The target is a cupin domain-containing protein from Arthrobacter, and the binder is a nanobody.

Target sequence: MSVKTAEWFSAPGLELEHQPIPAADVLAGNPGTAIRELEPLDGASVGIWEMTPGTATDTEAEEVFVVLSGKARIEFLDTGDFLDIAAGDVVRLRAGQRTAWTVTQTLRTVYFASE
Starting nanobody: EVQLQASGGGLVQAGGSLRLSCAASGRTEEIYAMAWFRQAPGKEREFVTAITWSDGSTSYTDSVKGRFTISRDNAKNTVYLEMNSLKPEDTAVYYCATGPNRRGRRPSSESRYDYWGQGTQVTVSS

Co-folded model of the target and the binder:
Amino acid sequence: MSVKTAEWFSAPGLELEHQPIPAADVLAGNPGTAIRELEPLDGASVGIWEMTPGTATDTEAEEVFVVLSGKARIEFLDTGDFLDIAAGDVVRLRAGQRTAWTVTQTLRTVYFASE
Amino acid sequence: EVQLQASGGGLVQAGGSLRLSCAASGRTEEIYAMAWFRQAPGKEREFVTAITWSDGSTSYTDSVKGRFTISRDNAKNTVYLEMNSLKPEDTAVYYCATGPNRRGRRPSSESRYDYWGQGTQVTVSS
């Protein structure tokens, strides 16, 4: 339950419960993901997201995220473009993009997304 | 990979109550959330309620708040929808749905849910 005045916590120190990525989406390794959903901001979804090492595909929402820690490559499957990302990087994704994420060091982000 | 079986629908008079069940089987370790949607004749399918599997957080569409309660039984991989004070406008096929965790998907968004049950009919007579 959020306090009415303000909410705050340490995102790097937050413990997260991981779930396996659906097998149909896994291309390599045994990655898992975890999310801590926060109160939306004017309808935008806000949260902390984490993926452990491995490779998996996804269909993206309209979002921006900031990498808190870890290393990964995002491959954009429709174009063949890719990004190598690490702590401090800010990434904008567009709804409907098909991606493959290869995580080499557990990746933790804060994200802001809309439907 | 996940199969859902919804049950518990039926005919009830306005003001009455029903309890729906949705049992999940298959790769249930992939479940992050379960939801109920409904579709009345001639209308688009609409969100009713959802529950997050791990922490029990719930969401409800405004028209059912205070009348409907979603709950879960993790041991049975089952969610329940207790429907009280039913109204004729609650008449619809009720679908349960589930999916893995995904960033940026609201509980009310159909895109959050990969697997859908066949539905169970709820009819509320006036």
């Amino acid at each position: 339950m959020s306090v009415k005045t303000a909410e705050w916590f340490s995102a790097p120190g937050l413990e997260l419960e991981h779930q396996p990525i659906p097998a149909a989406d896994v291309l390599a390794g045994n990655p898992g993901t975890a999310i801590r959903e926060l109160e939306p901001l004017d309808g935008a979804s806000v949260g902390i997201w984490e993926m452990t090492p491995g490779t998996a595909t996804d269909t993206e929402a309209e979002e921006v995220f900031v990498v808190l820690s870890g290393k990964a490559r995002i491959e954009f499957l429709d174009t063949g473009d890719f990004l190598d990302i690490a702590a401090g990087d800010v990434v904008r994704l567009r709804a409907g993009q098909r991606t493959a994420w290869t995580v080499t060091q557990t990746l933790r982000t804060v994200y802001f997304a809309s439907e | 990979e996940v199969q859902l079986q919804a049950s518990g629908g039926g005919l009830v008079q306005a003001g009455g109550s029903l309890r729906l069940s949705c049992a999940a089987s298959g790769r249930t370790e992939e479940i992050y959330a379960m939801a109920w949607f409904r579709q009345a004749p001639g209308k688009e399918r609409e969100f009713v309620t959802a529950i997050t599997w791990s922490d029990g957080s719930t969401s409800y569409t405004d028209s059912v708040k205070g009348r409907f309660t979603i709950s879960r039984d993790n041991a049975k991989n089952t969610v329940y929808l207790e429907m009280n004070s039913l109204k004729p406008e609650d008449t619809a096929v009720y679908y349960c749905a589930t999916g893995p965790n995904r960033r940026g998907r609201r509980p009310s968004s159909e895109s959050r849910y990969d697997y859908w049950g066949q539905g169970t009919q709820v009819t509320v007579s006036s």

Everything below, structures and binding effects alike, was computed; nothing was measured.

## Trial 1: I31->S

The first design carried one change in CDR1, I31->S (binder residues are numbered sequentially along the chain). It was predicted to impair binding, and by a large margin. In the parent, I31 made a hydrogen bond from its own backbone to the target's Q19. The model of the S31 design was too uncertain to show what replaced it. Serine has the same backbone, so that lost contact alone doesn't explain the drop. The change also swapped a greasy side chain for a small polar one, but the contacts don't show why that would matter. The parent stayed as it was.

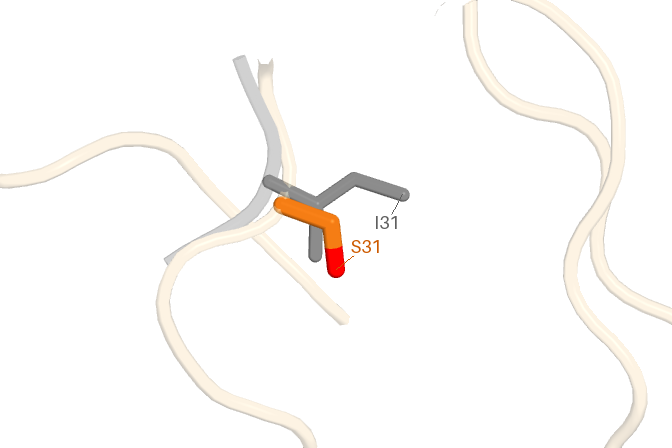
Close-up of I31->S, with the old side chain in gray and the new one in orange; no target residue (these would be blue) is close enough to be drawn. Here and below, any dashes link polar atoms that lie close in one sampled model; only those that persist from model to model count as bonds in the text.

## Trial 2: R112->Y

This design changed R112, in CDR3, to tyrosine. It ranked far worse than the parent, which was kept. R112 had formed a salt bridge with the target's E37. With Y112, the modelled complex could not be placed reliably, so there are no new contacts to compare. A likely reason is charge: tyrosine is neutral and cannot form a salt bridge with a glutamate.

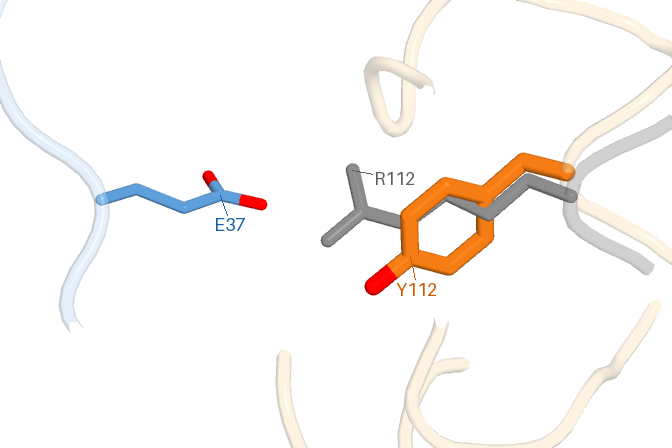
Close-up of R112->Y beside the target's E37.

## Trial 3: Y32->F, P100->A and R105->G

Three changes came together here: Y32->F in CDR1, and P100->A and R105->G in CDR3. The design was predicted to impair binding severely, so the parent was unchanged. Y32 had packed against the target's Q19 and E37 and hydrogen-bonded to E37. P100 had packed against P22, and the R105 side chain had bonded to the backbone of T59. The new model gave no trustworthy arrangement. Each change trims away side-chain atoms, which may have weakened the contacts, but the trial cannot say which one mattered.

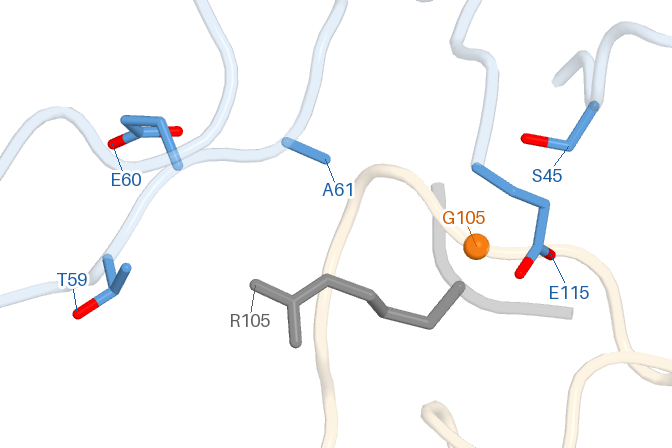
Close-up of R105->G with the target's S45, T59, E60, A61 and E115.

## Trial 4: S54->H, R103->E and R106->Y

This design combined S54->H in CDR2 with R103->E and R106->Y in CDR3. It ranked far worse, and the parent was retained. S54 had only grazed the target's E17. R103 did much more, packing against W49, E63, W101 and Y111 and forming salt bridges with E60 and E63. R106 used its side chain to bond to the backbone of G43, and its own backbone to bond to E115. The new interface could not be modelled with confidence. Placing a glutamate near E60 and E63 would be expected to cause repulsion, though the three effects can't be separated.

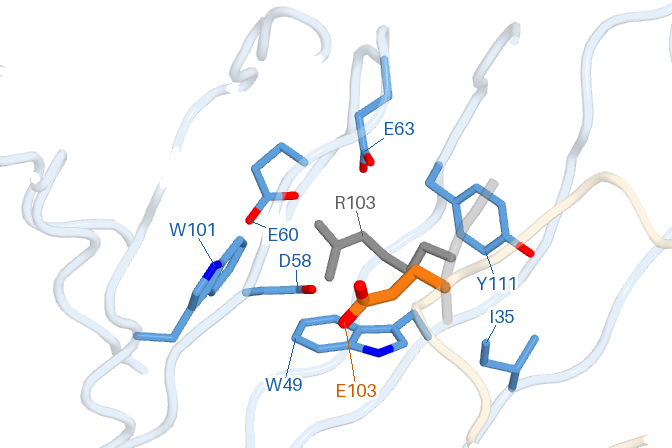
Close-up of R103->E, laid onto the earlier design's pose, with the target's I35, W49, D58, E60, E63, W101 and Y111.

## Trial 5: R106->I

Here R106, in CDR3, became isoleucine, with no other change. Binding was predicted to be strongly impaired, so the parent carried on. As before, R106 had reached the backbone of G43 with its side chain and E115 with its backbone. The I106 complex had no dependable model. Isoleucine has neither a charge nor a polar group in its side chain, so it could not replace the bond to G43, which may account for part of the loss.

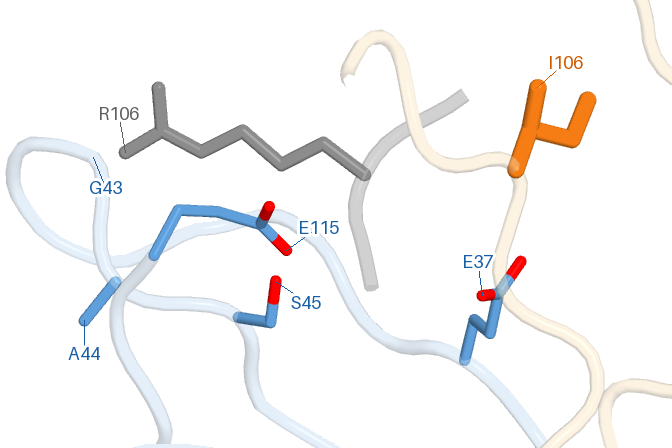
Close-up of R106->I, laid onto the earlier design's pose, with the target's E37, G43, A44, S45 and E115.

## Trial 6: E30->W

This design replaced E30, in CDR1, with tryptophan. It was predicted to improve binding and became the new parent. Both residues packed against the target's P22. Nearby, N101 gained a hydrogen bond from its backbone to Q19. The likely benefit is that a large aromatic side chain suits a proline surface better than a charged glutamate does.

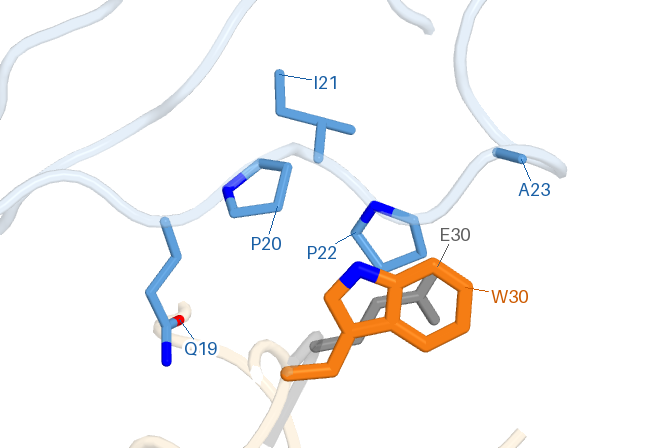
Close-up of E30->W with the target's Q19, P20, I21, P22 and A23.

## Trial 7: R106->K

Now built on W30, this design changed R106 to lysine. It ranked about level with the parent, which was kept. In that parent, R106 packed against E115 and bonded to it through its backbone. K106 kept the backbone bond, and its side chain formed a hydrogen bond to the backbone of G43. Lysine also keeps the positive charge near E115, which probably explains why the swap was tolerated.

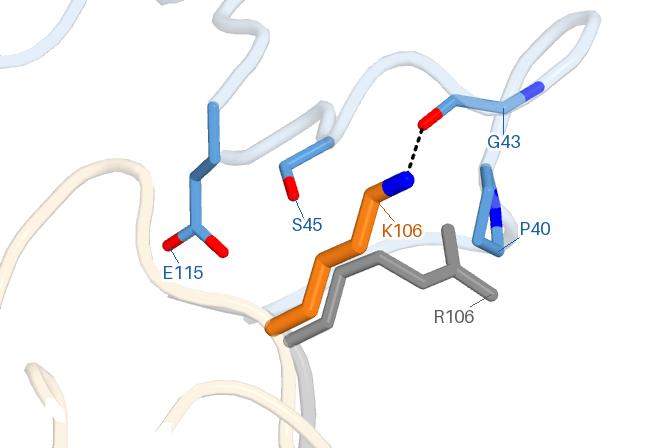
Close-up of R106->K with the target's P40, G43, S45 and E115.

## Trial 8: Y32->F

This design made the CDR1 change Y32->F on its own. It was predicted to impair binding, so the parent stayed in place. Y32 packed against the target's I35 and E37 and also hydrogen-bonded to E37. F32 kept the packing but lost the bond. The two side chains differ only by a hydroxyl group, so the loss of that polar contact is the likeliest cause.

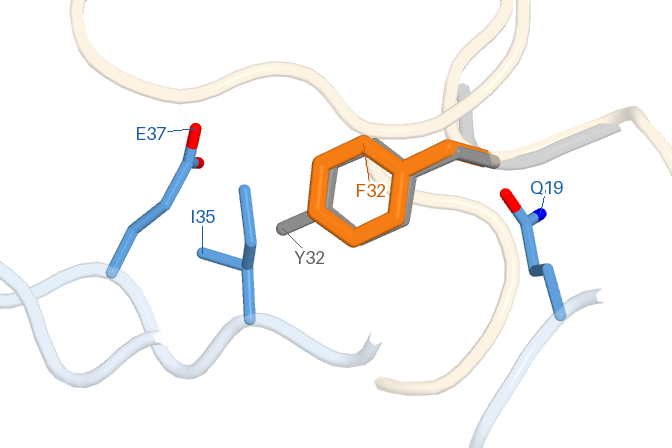
Close-up of Y32->F with the target's Q19, I35 and E37.

## Trial 9: N101->I

In CDR3, N101 was changed to isoleucine. The design ranked better and replaced the parent. N101 had made side-chain hydrogen bonds to Q19 and T33, including one to the backbone of T33, while packing against T33 and I35. I101 gave up those side-chain bonds but kept its backbone bond to Q19, and it packed against Q19, A34 and I35. E29 lost its packing on P20. The gain presumably came from a greasy side chain meeting the nonpolar A34 and I35.

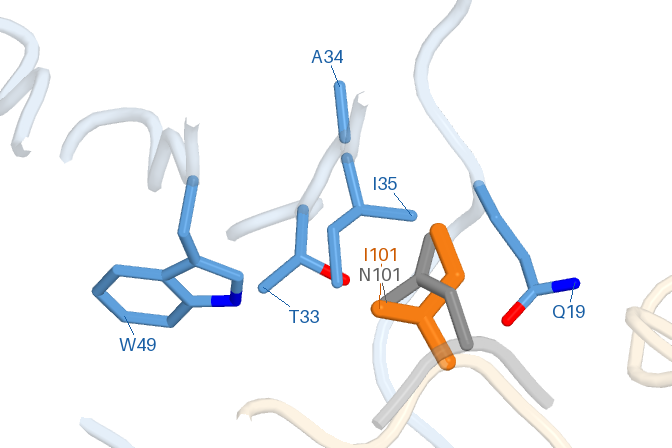
Close-up of N101->I with the target's Q19, T33, A34, I35 and W49.

## Trial 10: W30->M, I101->N and R103->Y

This design carried W30->M in CDR1 with I101->N and R103->Y in CDR3, the second of these restoring the original residue. It was predicted to impair binding greatly, and the parent held. M30 still packed against P22 but lost A23. N101 regained its hydrogen bonds to Q19 and T33. Y103 packed against I35, W49, E63 and Y111 and hydrogen-bonded to E63, but the salt bridges to E60 and E63 were gone. Losing that positive charge may have hurt, though the blame can't be divided among the three changes.

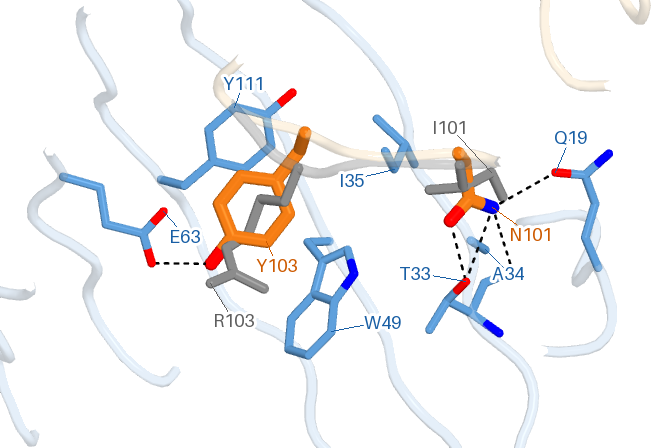
Close-up of R103->Y and I101->N with the target's Q19, T33, A34, I35, W49, E63 and Y111.

## Trial 11: Y32->R

This time Y32, in CDR1, became arginine. The design ranked far worse, leaving the parent unchanged. Y32's packing on I35 and E37 and its bond to E37 all disappeared. R32 instead bonded to the backbone of H18 and packed against Q19. Around it, E29 and I31 lost their backbone bonds to Q19, and I101 lost its packing there. Arginine's positive charge might have been expected to suit E37, but the model didn't pair them; its greater bulk may have disturbed the neighbouring contacts.

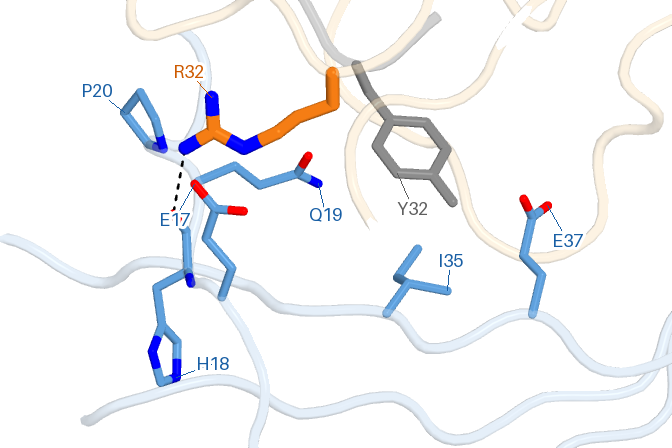
Close-up of Y32->R with the target's E17, H18, Q19, P20, I35 and E37.

## Trial 12: T52->I, S54->N and D114->T

Three changes were made together: T52->I and S54->N in CDR2, and D114->T in CDR3. The design was predicted to improve binding and became the parent. None of the three original residues had a lasting contact with the target. I52 came just within reach of E37 and N54 just within reach of E17, while T114 still touched nothing consistently. E29 regained its packing on P20. These contacts are too slight to explain the gain, and it can't be assigned to any one change.

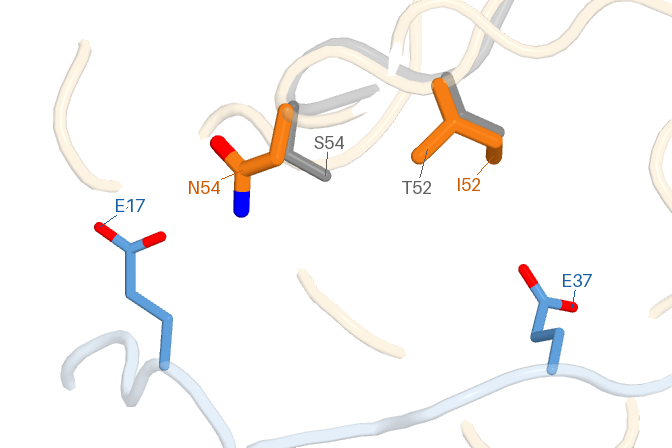
Close-up of S54->N and T52->I with the target's E17 and E37.

## Trial 13: W30->K

This design changed W30, in CDR1, to lysine. Predicted binding was far weaker, and the parent was kept. W30 had packed against P20, P22 and A23, whereas K30 only brushed Q19, P22 and A23. E29 also lost its backbone bond to Q19 and its packing on P20. A charged, flexible side chain is probably a poor substitute for a broad aromatic one on this largely nonpolar patch.

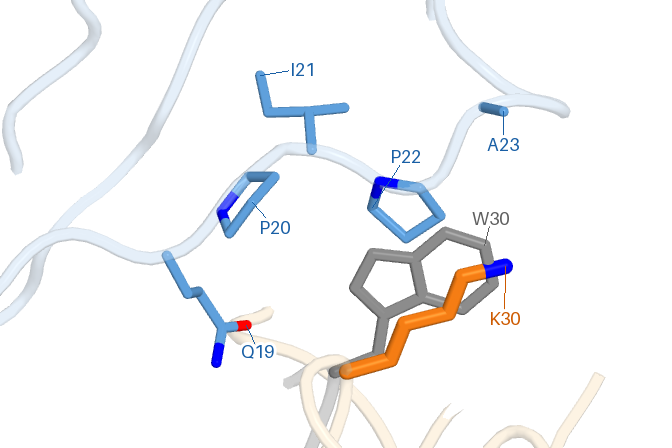
Close-up of W30->K with the target's Q19, P20, I21, P22 and A23.

## Trial 14: N54->D

In CDR2, N54 became aspartate. The design ranked worse, so the parent was not replaced. N54 had lightly touched E17, and D54 put a second negative charge close to it. Two contacts were gained elsewhere: W30 bonded to the backbone of P20, and R105 packed on A61. They evidently didn't make up the difference, and repulsion between D54 and E17 is the likely reason.

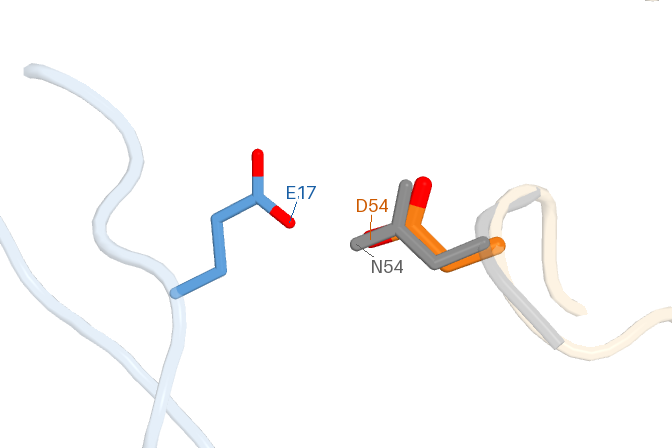
Close-up of N54->D with the target's E17.

## Trial 15: R102->A

This design cut R102, in CDR3, back to alanine. Predicted binding was about unchanged, and the parent remained. R102 had formed a salt bridge with D58 and a side-chain bond to the backbone of T59; A102 made no lasting contact. Meanwhile, R105 gained a bond to the backbone of E60 and packing on A61. Those gains may have offset the loss.

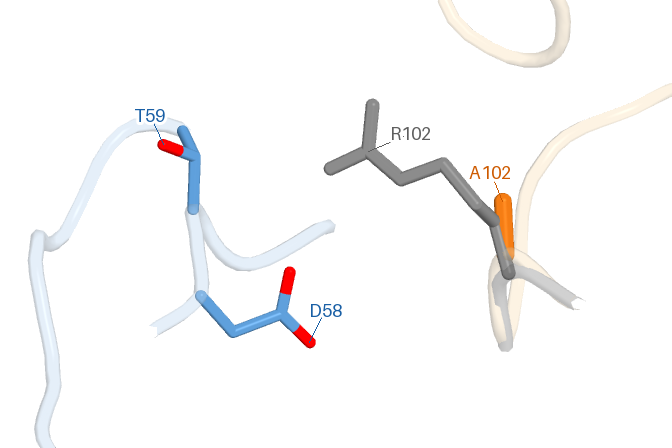
Close-up of R102->A with the target's D58 and T59.

## Trial 16: I52->E, G104->F and R106->G

The changes here were I52->E in CDR2 with G104->F and R106->G in CDR3. The design was predicted to bind far less well, so the parent stood. I52 had lightly touched E37, and G104 had lightly touched S45, A61, Y111, A113 and E115. R106 had its usual contacts with G43 and E115. No reliable model of the new interface emerged. E52 would bring a negative charge towards E37, and G106 has no side chain to reach G43, but the combined result can't be pinned on either.

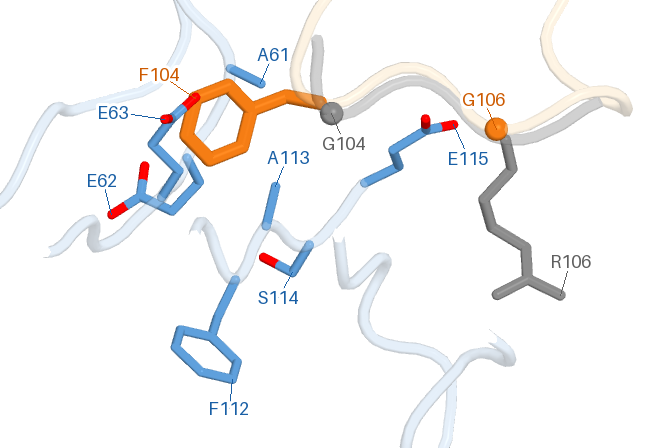
Close-up of G104->F and R106->G, laid onto the earlier design's pose, with the target's A61, E62, E63, F112, A113, S114 and E115.

## Trial 17: R103->T

Here R103, in CDR3, was changed to threonine and nothing else moved. It ranked far worse than the parent, which was retained. R103 had packed against W49, E63, W101 and Y111 while forming salt bridges with E60 and E63. The T103 design had no model firm enough to read. Threonine is short and uncharged, so it could not be expected to replace either the packing or the salt bridges.

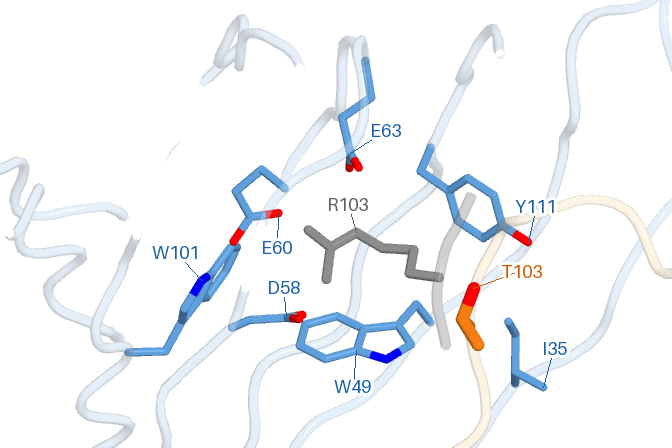
Close-up of R103->T, laid onto the earlier design's pose, with the target's I35, W49, D58, E60, E63, W101 and Y111.

## Trial 18: R106->Y

This design tested R106->Y in CDR3 as a single change. It was predicted to impair binding badly, and the parent was kept. R106 had bonded to the backbone of G43, packed on G43 and E115, and bonded to E115 through its own backbone. Y106 merely skimmed E115. Far away in CDR1, E29 lost its contacts with Q19 and P20. Losing the positive charge beside E115 probably contributed.

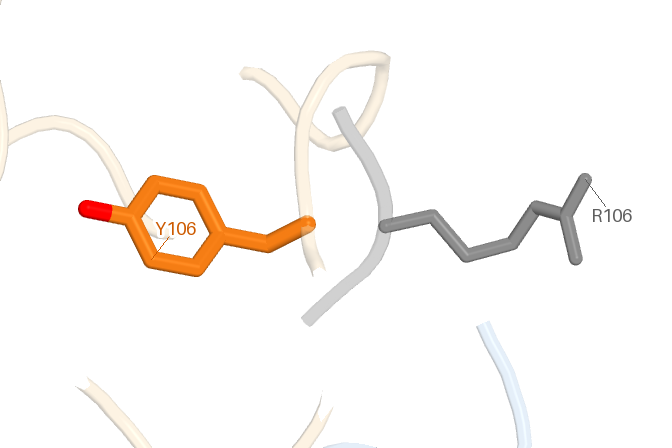
Close-up of R106->Y, with the old binder laid onto the new pose; no target residue is close enough to be drawn.

## The best design

The best design overall was the one from Trial 12, carrying E30->W, N101->I, T52->I, S54->N and D114->T. It was predicted to bind far better than the starting nanobody.

Final sequence: EVQLQASGGGLVQAGGSLRLSCAASGRTEWIYAMAWFRQAPGKEREFVTAIIWNDGSTSYTDSVKGRFTISRDNAKNTVYLEMNSLKPEDTAVYYCATGPIRRGRRPSSESRYTYWGQGTQVTVSS

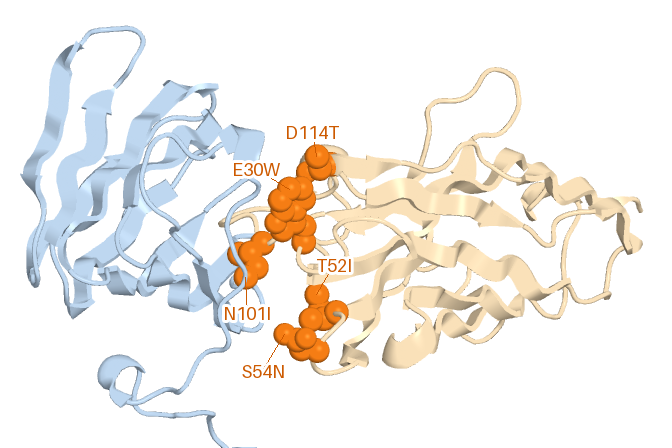
The whole final complex, with the target in pale blue, the binder in pale orange, and the side chains that differ from the start as orange spheres.

## What this target wants from a binder

The predictions favor a large aromatic side chain at position 30, against the target's P20, P22 and A23. Tryptophan ranked better than glutamate and far better than lysine; methionine was tried only alongside other changes. At 101, they favor a greasy residue facing A34 and I35, since isoleucine beat asparagine.

Position 32 calls for tyrosine, which combines packing with a hydrogen bond to E37; phenylalanine and arginine both fell short. Isoleucine at 31 is also worth keeping, though the contacts don't say why.

The target's acidic residues favor positive charge in CDR3. Arginine at 103 serves E60 and E63 while packing among aromatic residues, and every design that replaced it ranked far worse, including the one with threonine alone. Arginine at 112 pairs with E37. Position 106 needs a positive side chain, and lysine did about as well as arginine. Position 102 is more forgiving, as alanine there cost little.

Negative charge near E17 is best avoided, as aspartate at 54 showed. The same caution probably applies near E37, E60 and E63, though glutamates there were tried only in combination. The roles of P100, G104 and R105, and the separate contributions of I52, N54 and T114, remain unresolved.